Designing a minibinder against a Bacteroidota SEC-C domain-containing protein

The starting design is a helical binder of 65 residues, set against a SEC-C domain-containing protein from Bacteroidota.

Target sequence: MKTNIRNLSEELSIIEERFPKLRAVFSKSGRLEKLIGELDICDDEGNYWDTFDIKIVIPKKFPYAIPKVFELNGKILRDNDRHISEDGLCCLDIEHELLRLASKGISLCDFIVDKVYTFFANQLFFEKMGEYANGEYPHGFEGVRYFYSKKLNLTNPVIIIRFLKLILKNQIPGRNDCCPCQSGRKFKKCHLKSFEYLKSIRRERLKEDLNGFINMSVNT

Starting binder: MTKEEKKEMKKLIKQLLKLVEIIQRVNPGFDLKGVFKRFEKKFPDPDIRKYLRKAEKKLEKRFKR

A model of the two together, with the target as the first chain:
Amino acid sequence: MKTNIRNLSEELSIIEERFPKLRAVFSKSGRLEKLIGELDICDDEGNYWDTFDIKIVIPKKFPYAIPKVFELNGKILRDNDRHISEDGLCCLDIEHELLRLASKGISLCDFIVDKVYTFFANQLFFEKMGEYANGEYPHGFEGVRYFYSKKLNLTNPVIIIRFLKLILKNQIPGRNDCCPCQSGRKFKKCHLKSFEYLKSIRRERLKEDLNGFINMSVNT
Amino acid sequence: MTKEEKKEMKKLIKQLLKLVEIIQRVNPGFDLKGVFKRFEKKFPDPDIRKYLRKAEKKLEKRFKR
Repeated sequence: MKTNIRNLSEELSIIEERFPKLRAVFSKSGRLEKLIGELDICDDEGNYWDTFDIKIVIPKKFPYAIPKVFELNGKILRDNDRHISEDGLCCLDIEHELLRLASKGISLCDFIVDKVYTFFANQLFFEKMGEYANGEYPHGFEGVRYFYSKKLNLTNPVIIIRFLKLILKNQIPGRNDCCPCQSGRKFKKCHLKSFEYLKSIRRERLKEDLNGFINMSVNT
Repeated sequence: MTKEEKKEMKKLIKQLLKLVEIIQRVNPGFDLKGVFKRFEKKFPDPDIRKYLRKAEKKLEKRFKR
């Protein structure tokens, strides 16, 4: 994990070397607005696999907001199973993970390598296998449930609702308190990391999650 | 499977594993075992499964945490 304070000039220099067909476009004020051009997918041996025409739109709040990435020429079928919208917007990961990354500040170069390059390599894998190398989240709220289960080790909606309410009310348990999951274990040895993950996520997303889990549990 | 079919299947798997390597290198949370489990389900032939197990060990050895 890199806690880097690379300035933008250093990032762009690395990007130019690694991804020479992507061009930076700046506003009149000198703010980076986007990267646009071709992304070549090559393996470590230098073998060429394919090329995608892309646009990476840099938000004003960058590095604390996620760039939007578009595939431009329709090379990838616009389909829910391909995680790409009709206008070419690529769904790089579940929103929770992207929001977590943004809360810490994003390295542009790392974002391209970790999320953008990986997305397009997975598209090539899908074309050959009919499924993604790393699997995929189910659509809709089932995907949210899958995220809580797999990434946070939280499956019980009652416990999830309790966690979300604590965070939204800013009622944060101490590290040595009993975990709110009622396992009897100390927070620091149980769900502290999962709780910190959720705390890093924008409140609007957490409110949506809370409503979803409440609706799921309404028949109690 | 015929000998020729096994040869073609191993070529496909080799290509897929190069893509897996690209993905795994930059994603420390990547579930490599899950990938090989799905491969073994899709490719039930005993000789192909033996090839897959050898490939999994090789790939695990290349990646550091």

The binder's first helix lies across the target's Trp49, Tyr117, Ala121 and Phe125, beside an acidic loop formed by Asp43, Asp44 and Glu45. Its second helix meets the target from Phe125 to Ala133. All structures and outcomes here are computed, not measured in an assay.

Each candidate is built on the current lead, initially the starting design. Its mutations are carried forward only if it becomes the new lead.

Is changing valine 20 to tryptophan, arginine 25 to tyrosine and phenylalanine 39 to alanine positive, negative or null for affinity? Prediction: strongly negative. The binder's Val20 and Phe39 rest against target Phe125, and its Arg25 pairs with target Asp44. The candidate cannot be placed reliably; crowding, lost packing or lost charge could each be responsible.

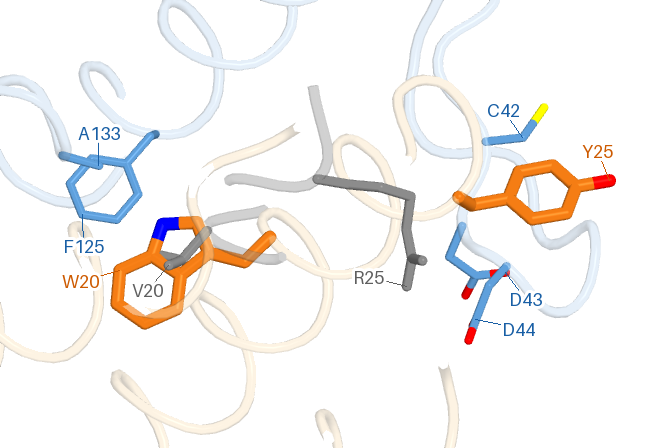
Valine 20 to tryptophan and arginine 25 to tyrosine near target Asp44 and Phe125, with old side chains gray, new ones orange and target residues blue. Here and below, any dashes link polar atoms that lie close in one sampled model; a bond that most other predictions lack is treated as absent in the text.

True or false: with leucine 19 to tryptophan and valine 35 to threonine, the binder is expected to bind less well. Prediction: true. Binder Leu19 nestles among target Trp49, Leu124 and Phe125, while binder Val35 meets target Ala133. The new arrangement is uncertain, but tryptophan may be too bulky, or threonine too polar.

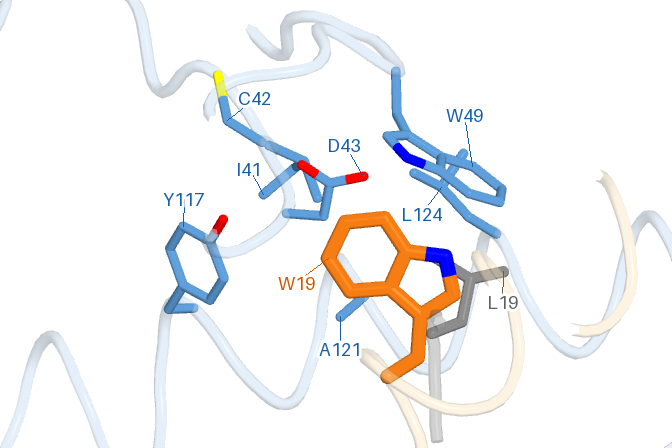
Leucine 19 to tryptophan near target Trp49, Tyr117, Ala121 and Leu124.

Do lysine 18 to leucine and isoleucine 22 to valine strengthen or weaken binding? Prediction: they strengthen it, and this becomes the current lead. Binder position 18 gives up a salt bridge to target Glu45 and contact with Trp49. As leucine it lies along target Asp43 and Glu45, with a backbone-to-backbone hydrogen bond to Asp44. The smaller binder Val22 keeps target Asp43 and Tyr117 and adds Asp44. Together they may let the helix settle closer to the loop.

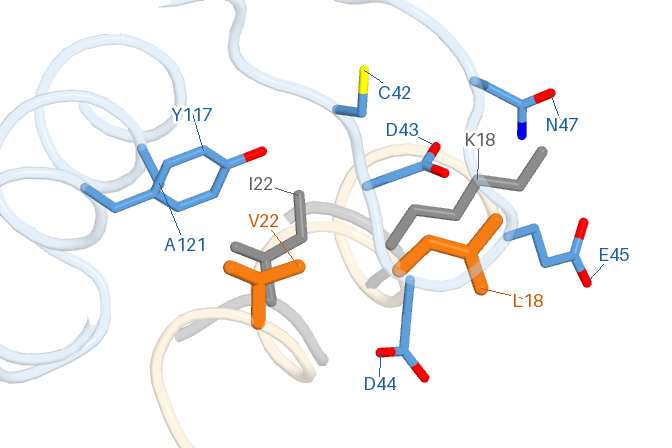
Lysine 18 to leucine and isoleucine 22 to valine near target Asp43, Asp44, Glu45 and Tyr117.

Will the target be bound less tightly after leucine 12 to glutamine, glutamate 21 to alanine and isoleucine 23 to serine? Prediction: yes, less tightly. Binder position 12 stays peripheral, and Ala21 removes a like charge beside target Asp44. However, binder Ser23 only grazes target Thr118, where isoleucine covered Ala121, Asn122 and Asn134. That lost packing is the likeliest cost.

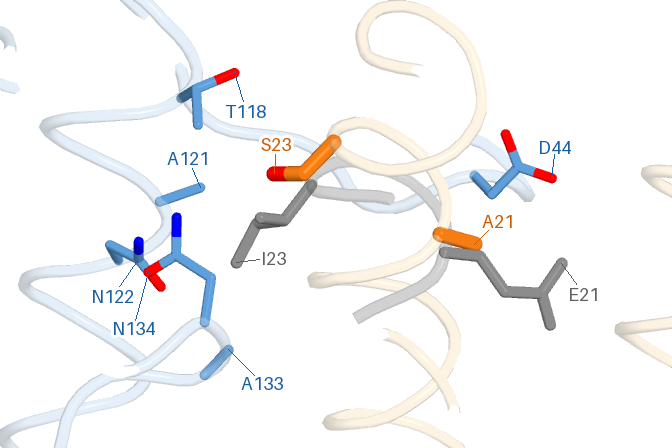
Isoleucine 23 to serine and glutamate 21 to alanine near target Asp44, Thr118, Ala121 and Asn122.

How would you rate leucine 16 to histidine with arginine 62 to lysine for affinity? Prediction: strongly negative, with no dependable placement. Binder Leu16 touches target Trp49, Phe125, Lys128 and Met129, a largely oily patch that polar histidine may suit poorly. Lysine keeps the charge of binder Arg62, but might not preserve its bridge to target Asp44.

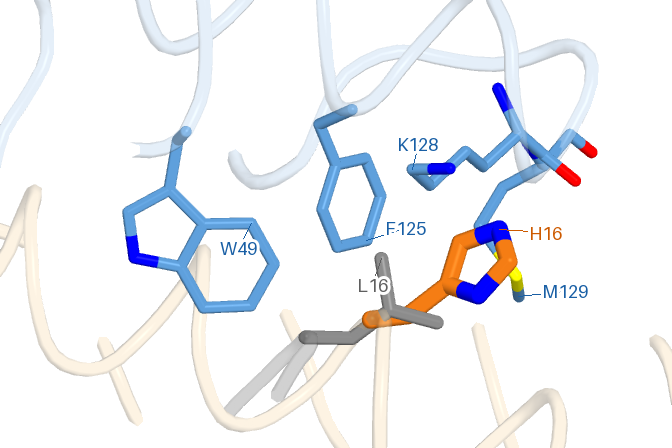
Leucine 16 to histidine near target Trp49, Phe125, Lys128 and Met129.

True or false: leucine 12 to phenylalanine with phenylalanine 43 to arginine lowers predicted affinity. Prediction: true, by a wide margin. Binder Leu12 only brushes target Lys128, while binder Phe43 leans on target Met129. No convincing complex emerges; replacing that nonpolar ring with a charge is one plausible cause.

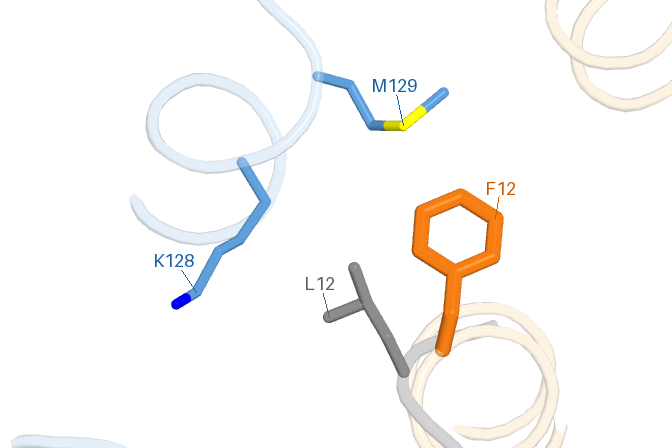
Leucine 12 to phenylalanine, overlaid on the earlier design's pose, near target Lys128 and Met129.

Is binding strengthened or weakened by lysine 14 to glutamate, glutamine 15 to phenylalanine and isoleucine 23 to leucine? Prediction: greatly weakened. Binder Lys14 has no lasting partner, Gln15 lies against target Trp49, and Ile23 sits by target Ala121. With the new geometry unresolved, added negative charge near the acidic loop and bulk beside Trp49 are only suspects.

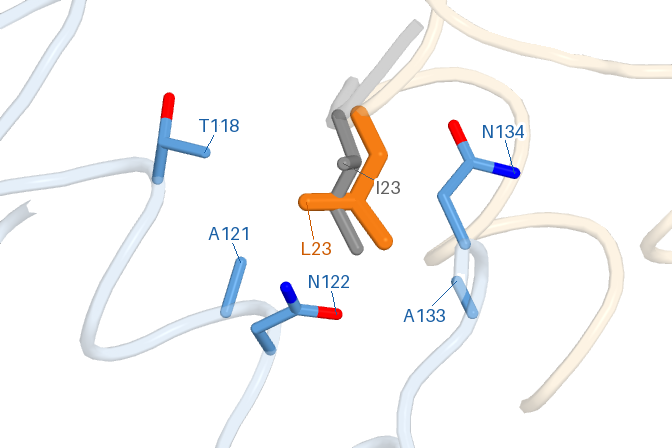
Isoleucine 23 to leucine near target Thr118, Ala121, Asn122 and Asn134.

Does the grip loosen after glutamate 21 to proline, isoleucine 23 to leucine and arginine 25 to methionine? Prediction: yes. Binder Met25 loses arginine's salt bridge to target Asp44, and Leu23 trades target Asn134 for Thr118. Binder Pro21 still touches Asp44 but may strain the helix. Further away, binder Arg38 loses its bridge to target Glu131.

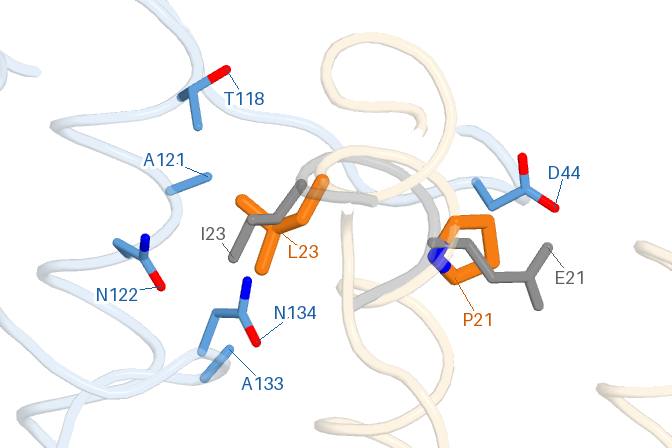
Isoleucine 23 to leucine and glutamate 21 to proline near target Asp44, Thr118, Ala121 and Asn122.

Is leucine 18 to arginine positive, negative or null for affinity? Prediction: negative. Binder Arg18 gains a salt bridge to target Glu45, but the backbone hydrogen bond to target Asp44 disappears, as does binder Arg25's bridge to that residue. Close fit seems to matter more here than an added charge pair.

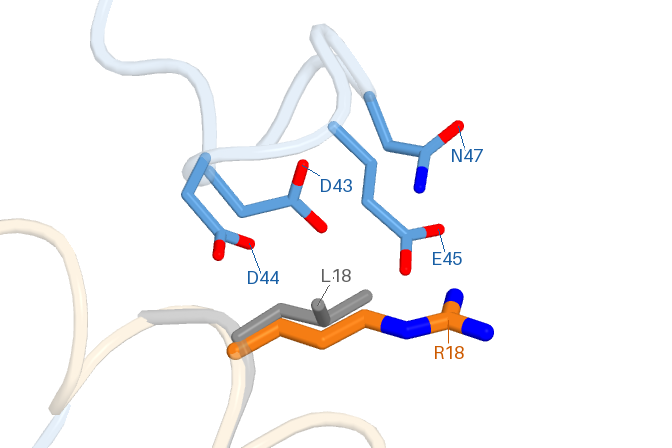
Leucine 18 to arginine near target Asp43, Asp44 and Glu45.

True or false: leucine 18 to lysine, valine 22 to threonine and phenylalanine 30 to leucine together reduce predicted affinity. Prediction: true. Like arginine, binder Lys18 bridges to target Glu45 and loses the backbone bond, possibly at the same cost. Binder Thr22 hydrogen-bonds to target Asp44 but leaves Asp43, while Leu30 keeps phenylalanine's target partners, Ala133 and Asn134.

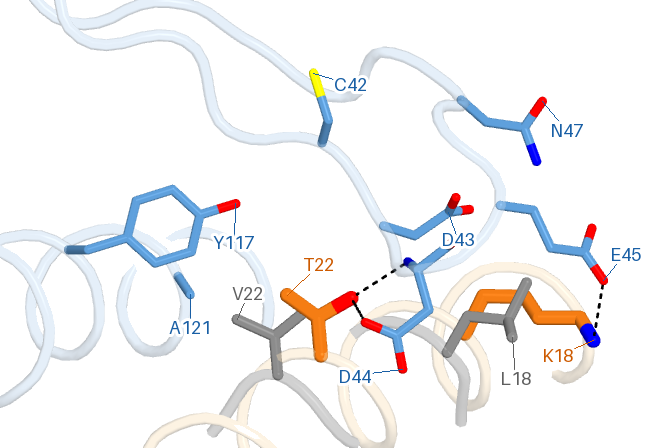
Valine 22 to threonine and leucine 18 to lysine near target Asp43, Asp44, Glu45 and Tyr117.

Does valine 22 to asparagine strengthen or weaken binding? Prediction: it weakens it. Binder Asn22 hydrogen-bonds to target Tyr117 and the Cys42 backbone, but valine's nonpolar contact with Tyr117 goes. Binder Leu19, Ile23 and Val26 also lose contacts. The new bonds apparently do not repay the disturbed packing.

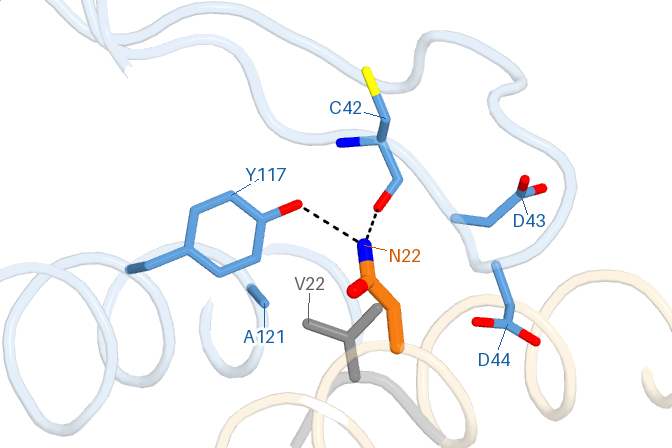
Valine 22 to asparagine near target Cys42, Asp43, Asp44 and Tyr117.

Will the target be held less tightly after glutamine 15 to tryptophan? Prediction: yes, far less tightly. Binder Gln15 lies against target Trp49, and with tryptophan the binder finds no reliable position. There may be too little room for a large ring.

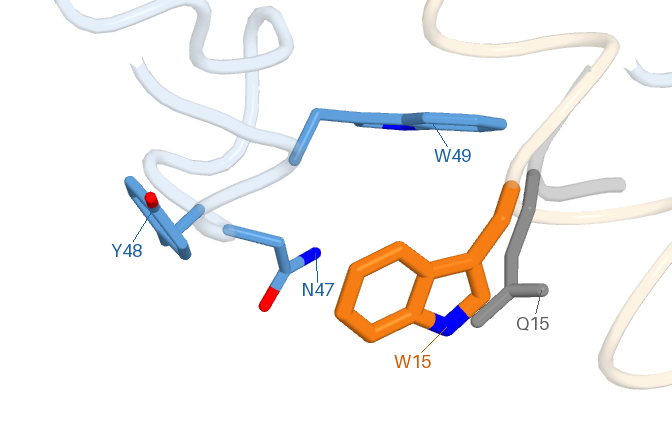
Glutamine 15 to tryptophan near target Asn47, Tyr48 and Trp49.

How does lysine 42 to leucine rate for affinity? Prediction: strongly negative, leaving the complex ill-defined. Binder Lys42 runs alongside target Met129, a contact that alone does not explain the loss. In the starting design it also hydrogen-bonds to that residue's backbone, which leucine's side chain cannot do.

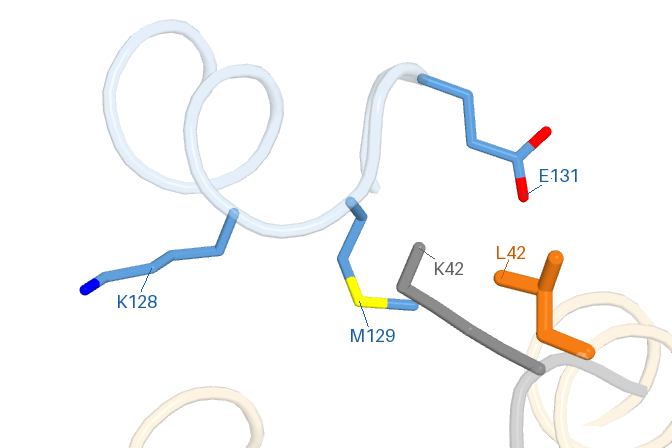
Lysine 42 to leucine near target Lys128, Met129 and Glu131.

True or false: with leucine 16 to glutamate and arginine 38 to threonine, expected binding falls. Prediction: true, and steeply, with no trustworthy structure. Glutamate would bring charge to binder Leu16's oily patch. Threonine is probably too short to replace binder Arg38, which pairs with target Glu131 and hydrogen-bonds to the backbone of Tyr132 and Ala133.

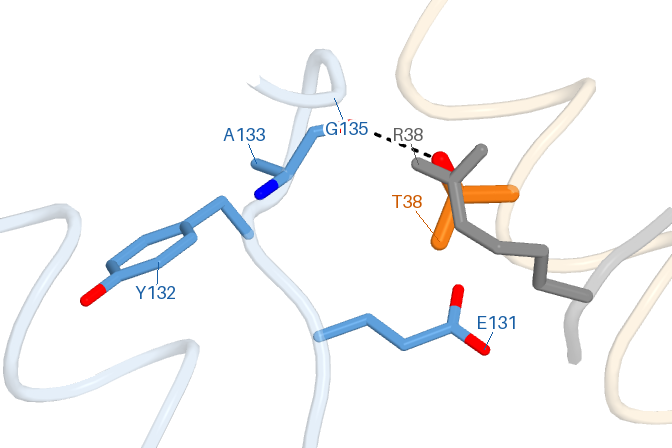
Arginine 38 to threonine near target Glu131, Tyr132 and Ala133.

Do glutamine 15 to phenylalanine, valine 22 to asparagine and valine 26 to tyrosine strengthen or weaken binding? Prediction: they weaken it greatly, and the placement is uncertain. Binder Asn22 is already unfavorable alone. Another ring beside target Trp49 may add crowding, as may tyrosine where binder Val26 meets target Asp114 and Thr118.

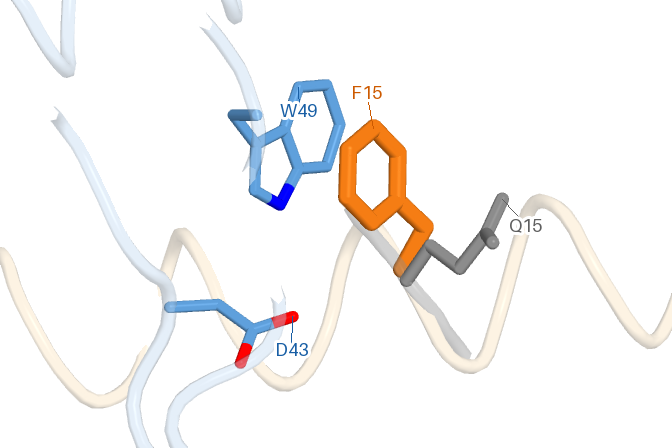
Glutamine 15 to phenylalanine, overlaid on the earlier design's pose, near target Asp43 and Trp49.

Is the target bound less tightly after valine 20 to threonine? Prediction: yes. Binder Val20 rests on target Phe125, whereas threonine hardly reaches it. The two are similar in shape, so the ring appears to prefer a methyl group to a hydroxyl.

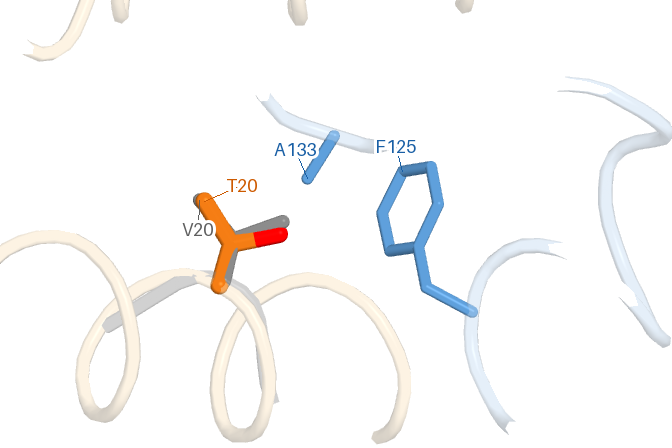
Valine 20 to threonine near target Phe125 and Ala133.

Is valine 35 to leucine positive, negative or null for affinity? Prediction: strongly positive, making this the current lead. Binder Val35 only skims target Ala133, while the longer leucine reaches target Phe125. It probably completes the nonpolar shell that binder Leu16, Leu19, Val20 and Phe39 form around that ring.

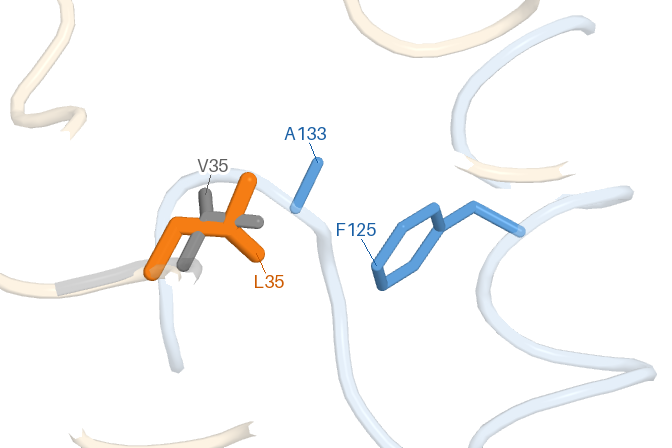
Valine 35 to leucine near target Phe125 and Ala133.

True or false: lysine 14 to arginine, glutamine 24 to lysine and valine 26 to glycine leave predicted binding weaker. Prediction: false; it is stronger, and this becomes the current lead. Binder Arg14 forms a salt bridge to target Glu45 that lysine lacked. Position 24 stays without a steady partner, Gly26 loosens valine's contact with target Asp114, and binder Ile23 gains target Ala133. The bridge may help, but no candidate tests it alone.

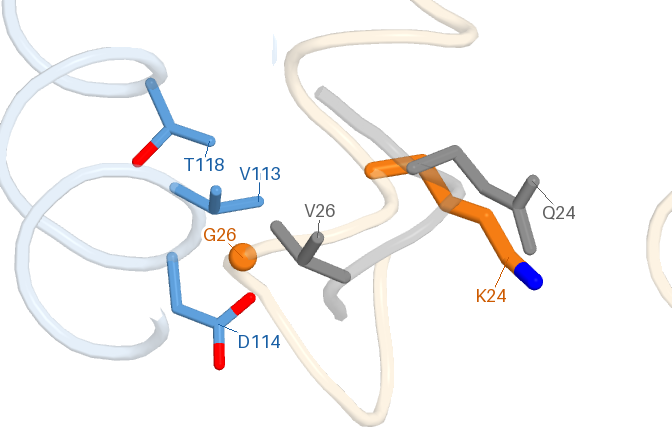
Valine 26 to glycine and glutamine 24 to lysine near target Val113, Asp114 and Thr118.

That candidate is the best overall, with a confidently modelled interface and far stronger predicted binding than the start. It carries Arg14, Leu18, Val22, Lys24, Gly26 and Leu35.

Final binder: MTKEEKKEMKKLIRQLLLLVEVIKRGNPGFDLKGLFKRFEKKFPDPDIRKYLRKAEKKLEKRFKR

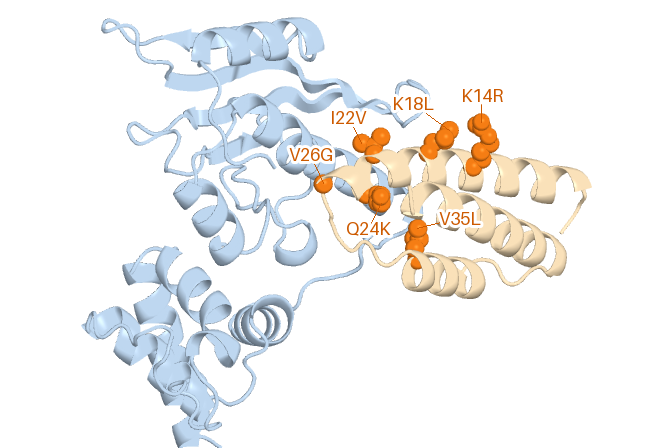
The final complex, with the target pale blue, the binder pale orange and side chains that differ from the start as orange spheres.

The predictions favor a nonpolar binder face around target Phe125 and Met129: Leu16, Leu19, Val20, Phe39, Phe43 and especially Leu35, with Ile23 over target Ala121. Beside the target's acidic loop, they favor binder Leu18 and a small nonpolar Val22, with positive charge supplied by Arg14, Arg25 and Arg62. Binder Arg38 and Lys42 are best kept for their bonds to target Glu131 and the nearby backbone.

They disfavor polar side chains at binder positions 20 and 22, positive charge at 18, a large ring at 15 and leucine at 42. Polar residues at 16 and 23 and extra bulk at 19 also look risky, though these appear only in combination with other mutations.